The target was a GatB/YqeY protein from Candidatus Saccharibacteria, and the sequence used may represent a single domain of it. The binding site was a mostly helical surface that mixed nonpolar side chains with polar and positively charged ones.

Target sequence: MANLKERIQADLKSAMLARDSLKTVTLQGLKAVILNEEVAKNVRDTGLDDIRIEQLIAREIKKRDEAAEMYEQGLNQQSAEKERAEKQILSVYLPDQLGESEIQDIVDSVITELNSEGIKDMGRVIATVKNKTGNKADGAVVAKLVKKRLQ

Starting minibinder, 65 residues: MTSERLVELMEEFLDQWDKMEERFLRRARARGDHDPRRIAQKLRRLQRRALNMWEQFLEEEDRRQ

Predicted starting complex, target first:
Amino acid sequence: MANLKERIQADLKSAMLARDSLKTVTLQGLKAVILNEEVAKNVRDTGLDDIRIEQLIAREIKKRDEAAEMYEQGLNQQSAEKERAEKQILSVYLPDQLGESEIQDIVDSVITELNSEGIKDMGRVIATVKNKTGNKADGAVVAKLVKKRLQ
Amino acid sequence: MTSERLVELMEEFLDQWDKMEERFLRRARARGDHDPRRIAQKLRRLQRRALNMWEQFLEEEDRRQ
């Protein structure tokens, strides 16, 4: 079964054959991010697993969100649209994202499970929620909802 | 030269680029360079420019066919 890295490589080749220039540049940039991480972790022989690659992809998506916001504030709609298109290209490799209400339900369940009552347990609650949601939820949203619930 | 052949050459170029980048990053880390991300950013910027040039070349070849 093809792993996520192999799927990305196959999609890159298809994008080049289709002359999809934005997708080609986006996916080659993602390969570079993966390569850099593999060298940094000294795992070029084994490669990153899919969960770690998903984490890198989520980080790359967040960068595009931030860049798009900056371009909108500077009234550069063409550049903002380009960043959003790159985000969409990257998003196909992540699992479907949980809605805020779904994340809140998981937060409430974890607080009950751990018998957490206050801010002193915040780190434990956040870590447990992040383990349950994986890459289906933005860690900043998880932290925000946990803080609200425990304050 | 066919467009498919040009894409194969582009793939070969990207494979060699990845090997070069890996050697560069390993050397930087072995030297204890404090800013390996700056090197990676520069290499990524150069690769992006090279890809844009290749895509322009491919578009020109498609128009001839």

In the starting model, the binder's first helix ran from target Met16 and Leu17 to target Leu35, Val39 and Arg44, while its second helix lay against target Gln28, Val25, Ser21 and Arg19. All structures and binding effects described here were computed, and none was measured experimentally. Each design was made from, and compared with, the best sequence up to that point, termed the reference.

The replacement Glu22→Lys, in the first helix, came out behind the starting reference in the prediction. Glu22 had formed a salt bridge with target Arg44, whereas the lysine variant could not be placed reliably on the target. Repulsion between two positive side chains was a plausible cause, although no dependable structure was available to support it. Glu22 was retained.

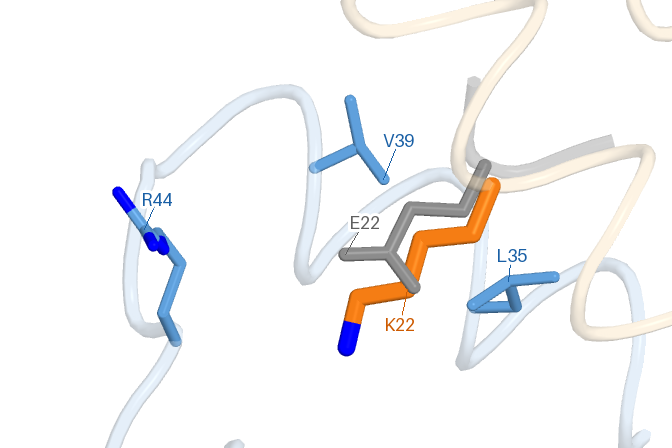
Glu22→Lys beside target Leu35, Val39 and Arg44, with the old side chain in gray, the new one in orange and target residues in blue. These views use one predicted model apiece and draw its polar contacts as dashes; a bond that most other predictions lack is treated as absent in the text.

Asp18→Ala, one turn earlier, left computed binding about the same. The aspartate's salt bridge with target Lys31 disappeared, and the alanine only grazed target Leu35. A close approach of like charges, binder Arg48 and target Arg64, also disappeared. Either the bridge contributed little or the two changes offset each other, and the reference stood.

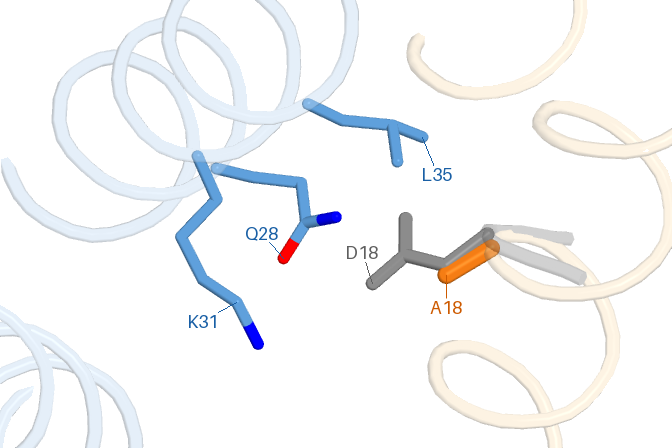
Asp18→Ala with target Gln28, Lys31 and Leu35.

With Glu55→Asp in the second helix, the design came out level with the reference in the prediction and was not adopted. The shorter acid kept both the charge and the contact with target Ser21. Binder Arg48 came near the similarly charged target Lys82, at no evident cost.

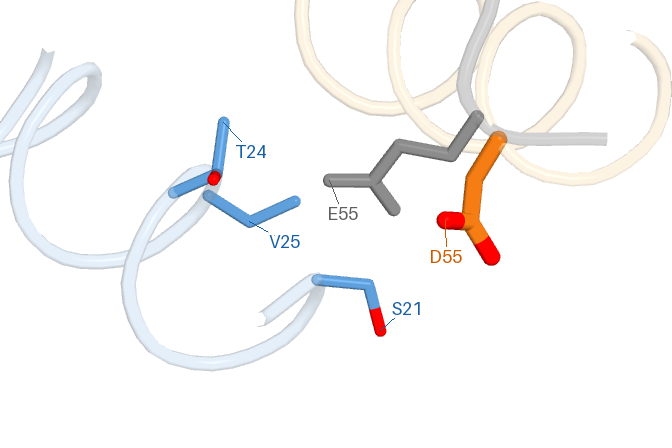
Glu55→Asp with target Ser21, Thr24 and Val25.

Glu11→Leu in the first helix was combined with Leu58→Met in the second, and computed binding went up. Leu11 gave up the glutamate's salt bridge with target Lys13 but still lay against target Lys13 and Met16, and it also reached Leu12. Met58 rested on target Arg19, as the leucine had. Elsewhere, binder Trp54 gained contact with target Met16, and binder Leu51 left target Val25. Leucine plausibly suited the nonpolar patch formed by Leu12, Met16 and the hydrocarbon stem of Lys13, but neither replacement was tested alone. Both were carried into the new reference.

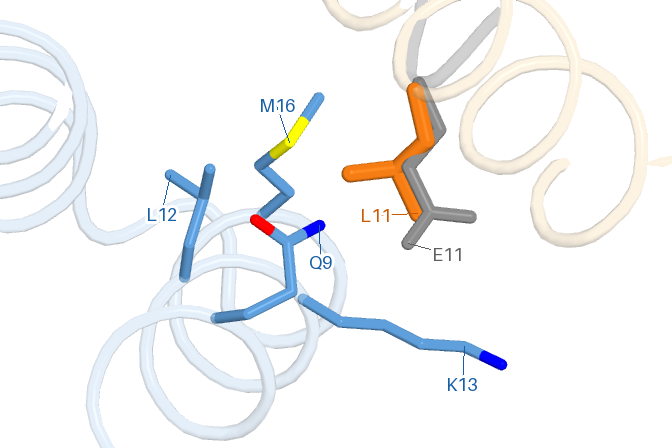
Glu11→Leu with target Gln9, Leu12, Lys13 and Met16.

A design carrying Leu14→Thr in the first helix and Glu55→Ala in the second came out behind in the prediction. The smaller residues still met their target partners, Gln28 and Ser21 respectively. However, binder Leu11 lost target Leu12 and binder Trp54 lost target Met16, while binder Arg48 gained a salt bridge with target Glu86. Looser packing around the nonpolar patch may have outweighed the new charge pair. Neither replacement was kept.

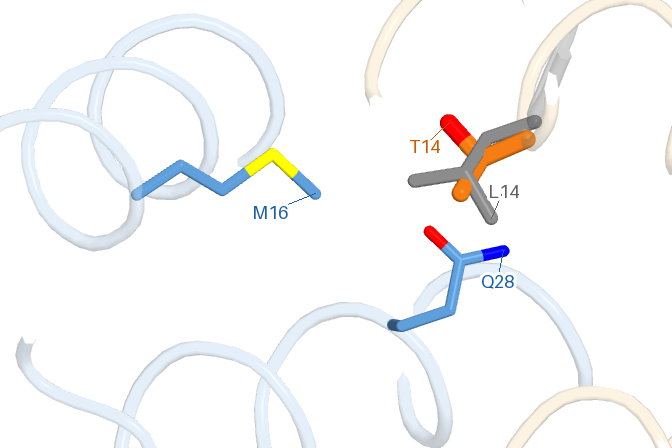
Leu14→Thr with target Met16 and Gln28.

When Leu14→Tyr was paired with Arg37→Val in the second helix, computed binding went down. Tyr14 touched target Met16 as well as Gln28, and binder Leu51 shifted from target Gln28 to Thr24 and Val25. Position 37 had no persistent contact with the target in either form. The bulky ring may have disturbed neighbouring packing, though valine's low helix propensity could also have mattered. The reference was unchanged.

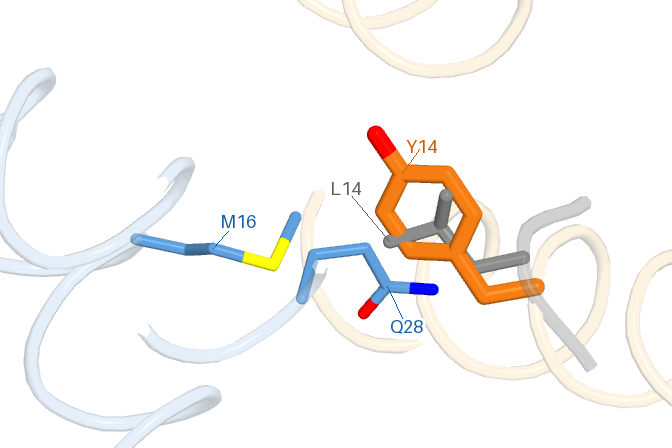
Leu14→Tyr with target Met16 and Gln28.

Glu21→Asp in the first helix and Gln47→Leu in the second together came out far behind in the prediction. In the reference, Glu21 lay against target Leu35, and Gln47 both touched and hydrogen-bonded to target Gln28. The variant gave no trustworthy bound arrangement and was dropped. Aspartate has a shorter reach and a leucine side chain cannot form hydrogen bonds, but the loss could not be assigned to either.

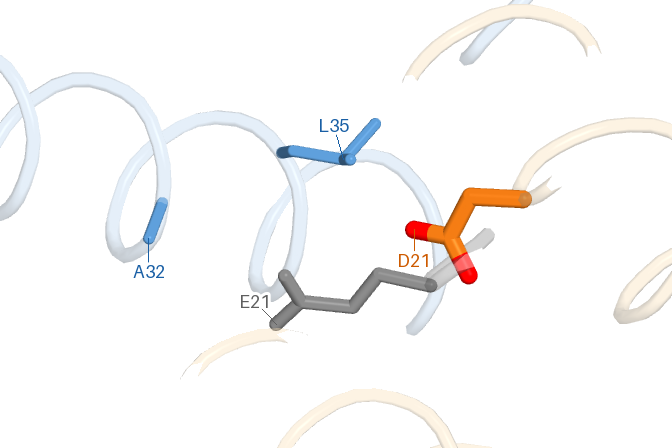
Glu21→Asp with target Ala32 and Leu35.

Glu22→Phe made no appreciable difference to computed binding. The glutamate had touched target Val39 and paired with target Arg44, whereas the phenylalanine found no lasting partner, and binder Leu25 lost contact with target Asn36. The salt bridge therefore appeared dispensable, which suggested that the earlier lysine had been penalized for its positive charge. The reference kept Glu22.

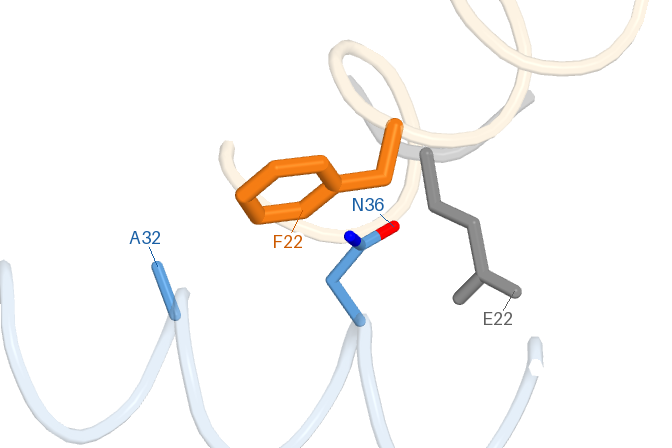
Glu22→Phe with target Ala32 and Asn36, the old binder superimposed on the new pose.

Met58→Lys and Asp62→Phe, near the end of the second helix, sent computed binding down. Both original residues had engaged target Arg19, the methionine by packing and the aspartate through a salt bridge. Lys58 instead hydrogen-bonded to the backbone of target Met16, and Phe62 lay against Arg19 with no charge to offer. Removing an acid and adding a base probably made this region less complementary to the arginine. The pair was discarded.

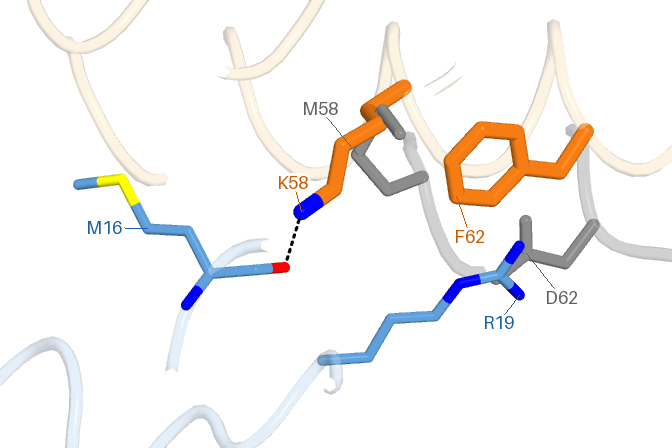
Met58→Lys and Asp62→Phe with target Met16 and Arg19.

The single replacement Val7→Ala, early in the first helix, came out behind in the prediction. Valine had spanned target Met16 and Leu17, but alanine reached only Met16. Reduced coverage of this nonpolar surface was the likely cause, and renewed contact between binder Leu51 and target Val25 did not compensate. Val7 stayed.

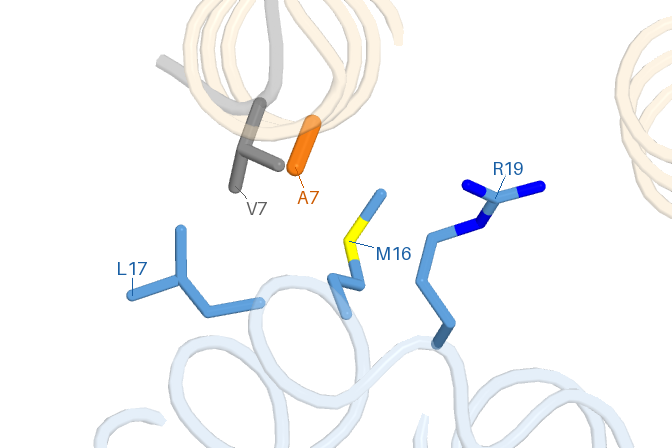
Val7→Ala with target Met16, Leu17 and Arg19.

For Val7→Ile together with Glu55→Asp, computed binding also went down, leaving the reference in place. Ile7 kept target Met16 and Leu17, and Asp55 kept target Ser21. Binder Leu11 lost target Leu12, while binder Leu51 gained target Val25. Because Glu55→Asp had been neutral in the starting sequence, the larger isoleucine was the likelier cause, perhaps by displacing Leu11, although it was not tested alone.

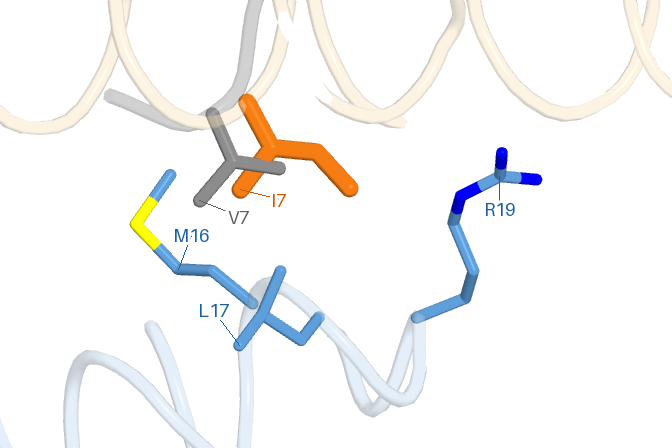
Val7→Ile with target Met16, Leu17 and Arg19.

Glu4→Phe, near the start of the first helix, and Gln47→Ala gave a design roughly level with the reference in the prediction. Phe4 touched target Leu17 as the glutamate had, while Ala47 gave up both the packing and the hydrogen bond with target Gln28. Binder Arg48 paired with target Glu86 but also approached target Lys82, binder Leu51 gained target Val25, and binder Leu25 lost target Val39. The Gln47 hydrogen bond thus seemed nonessential, at least in this combination. The design was not carried forward.

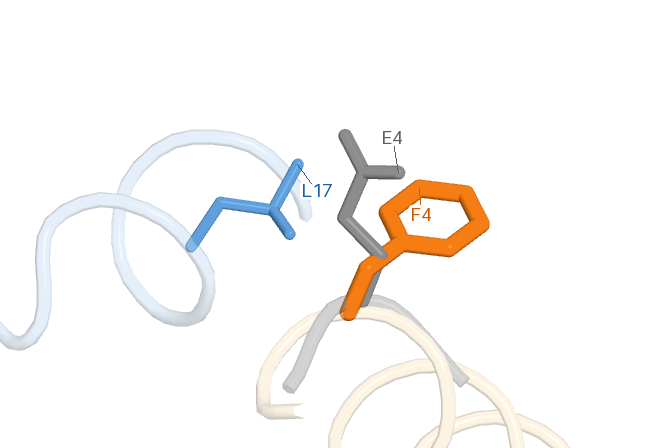
Glu4→Phe with target Leu17.

With Gln47→Tyr alone, computed binding went down sharply. The glutamine had fitted against target Gln28, but the position of the tyrosine variant on the target was too uncertain to interpret. Given that alanine had been tolerated and the design containing leucine had not, this site may have been unable to accommodate a bulky, largely nonpolar group. Gln47 was retained.

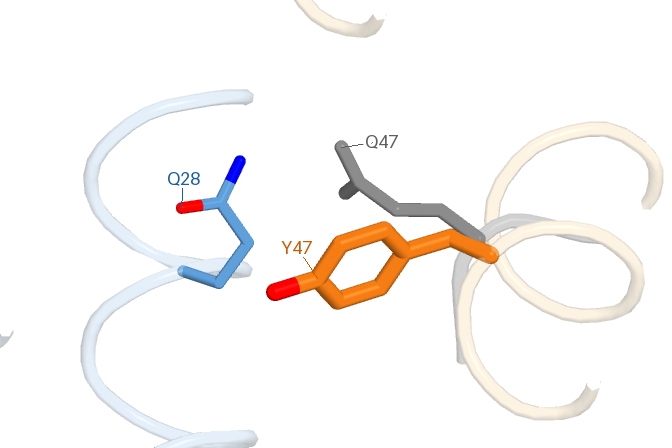
Gln47→Tyr with target Gln28.

Arg29→Tyr, late in the first helix, came out ahead in the prediction and became the reference. In the preceding reference the arginine had rested only on target Ala40, whereas the tyrosine covered both Val39 and Ala40. Binder Leu51 also regained target Val25. An aromatic ring probably matched these small nonpolar residues better than a flexible, charged chain did.

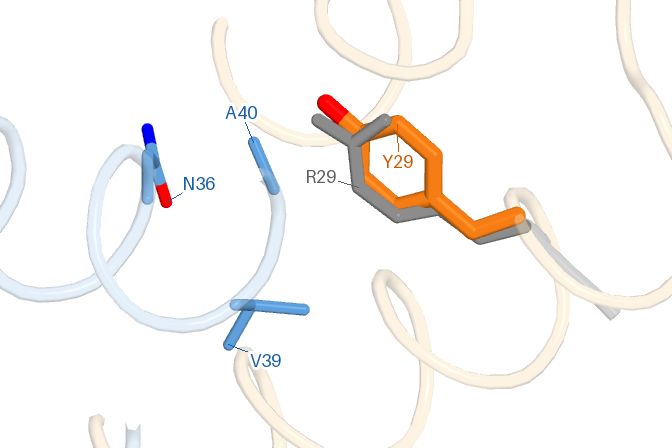
Arg29→Tyr with target Asn36, Val39 and Ala40.

After the first-helix replacements Glu4→Arg and Leu14→Met, computed binding went down. Arg4 only brushed target Leu17, against which the glutamate had packed, and Met14 kept the contacts that leucine made in this reference, with target Met16 and Gln28. The reduced contact, added positive charge near a basic surface, or methionine's flexibility could each have contributed. Neither replacement was adopted.

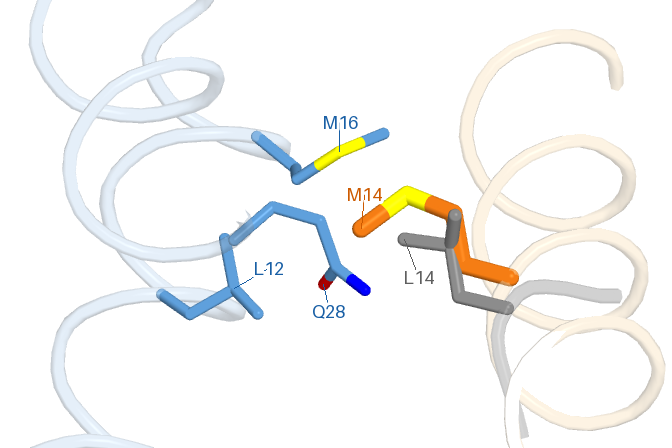
Leu14→Met with target Leu12, Met16 and Gln28.

Leu11→Val with Glu55→Ile left computed binding essentially unchanged. Val11 held target Met16 but no longer reached Leu12 or Lys13. Ile55 added target Thr24 to the existing contact with Ser21, and binder Leu51 lost target Val25. A gain on the second helix may have balanced a loss on the first, or both may have been minor. The reference stood.

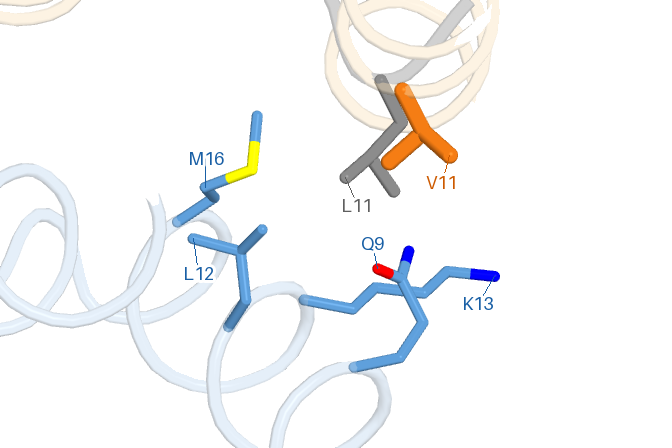
Leu11→Val with target Gln9, Leu12, Lys13 and Met16.

Arg26→Tyr and Ala30→His, toward the end of the first helix, put the design ahead in the prediction, and both were kept. Arg26 had only skimmed target Val39, Asn42 and Arg44, and Tyr26 remained marginal, near Val39 and Asn42. His30 hydrogen-bonded to the backbone of target Val39, where alanine had made no consistent contact. Binder Tyr29 exchanged target Val39 for packing and a hydrogen bond with target Asn36, and binder Leu51 lost target Val25. The new hydrogen bonds and the removal of a positive charge near target Arg44 were both plausible contributors, but their effects were not separated.

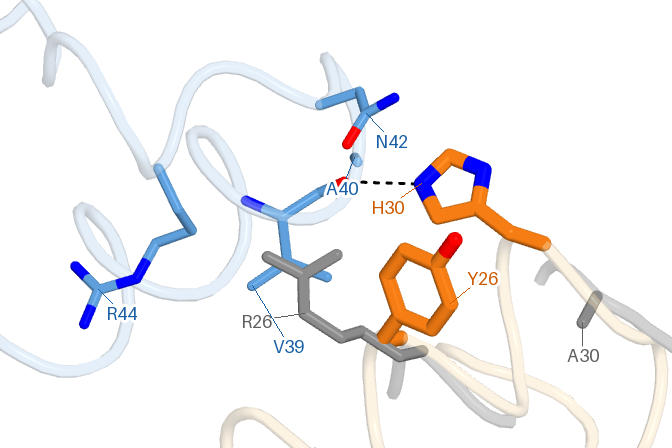
Arg26→Tyr and Ala30→His with target Val39, Ala40, Asn42 and Arg44.

This design was the best overall. It carried Glu11→Leu, Arg26→Tyr, Arg29→Tyr, Ala30→His and Leu58→Met, came out far ahead of the starting minibinder in the prediction, and had a confidently modelled interface.

Final sequence: MTSERLVELMLEFLDQWDKMEERFLYRAYHRGDHDPRRIAQKLRRLQRRALNMWEQFMEEEDRRQ

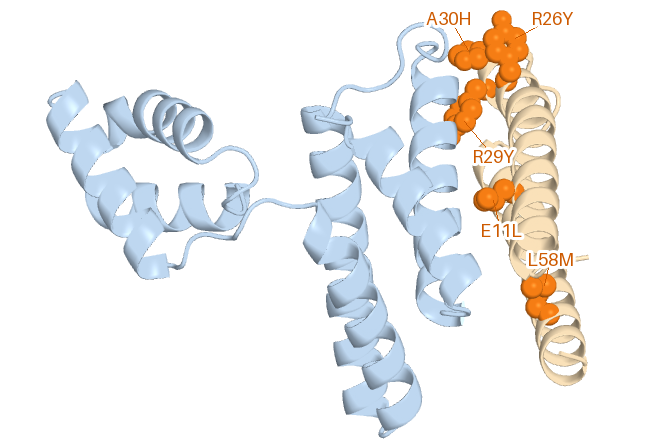
The final complex, with the target in pale blue, the binder in pale orange and side chains that differ from the start as orange spheres.

Taken together, the predictions favored a binder that covered target Leu12, Met16 and Leu17 with closely fitting nonpolar side chains, supplied here by Val7, Met10, Leu11, Leu14 and Trp54. Size appeared to matter, since every design that altered Val7 or Leu14 came out behind, although most also carried a second replacement. Near target Asn36, Val39 and Ala40, the predictions favored tyrosine at binder position 29, the only gain traced to a single replacement, joined by the Tyr26 and His30 pair. At target Arg19, they favored a nonpolar residue at binder position 58 together with an acid at 62.

The predictions disfavored lysine at binder position 22, the Lys58 and Phe62 combination and, most strongly, tyrosine at position 47 or leucine there combined with Asp21. Glutamine at 47 and glutamate at 21 were therefore the better-supported choices. Binder position 55 appeared comparatively tolerant, and the salt bridges made by Asp18 and Glu22 could each be lost with little change in computed binding. Overall, the modelled target preferred snug nonpolar packing bordered by hydrogen bonds, without added positive charge facing its arginines.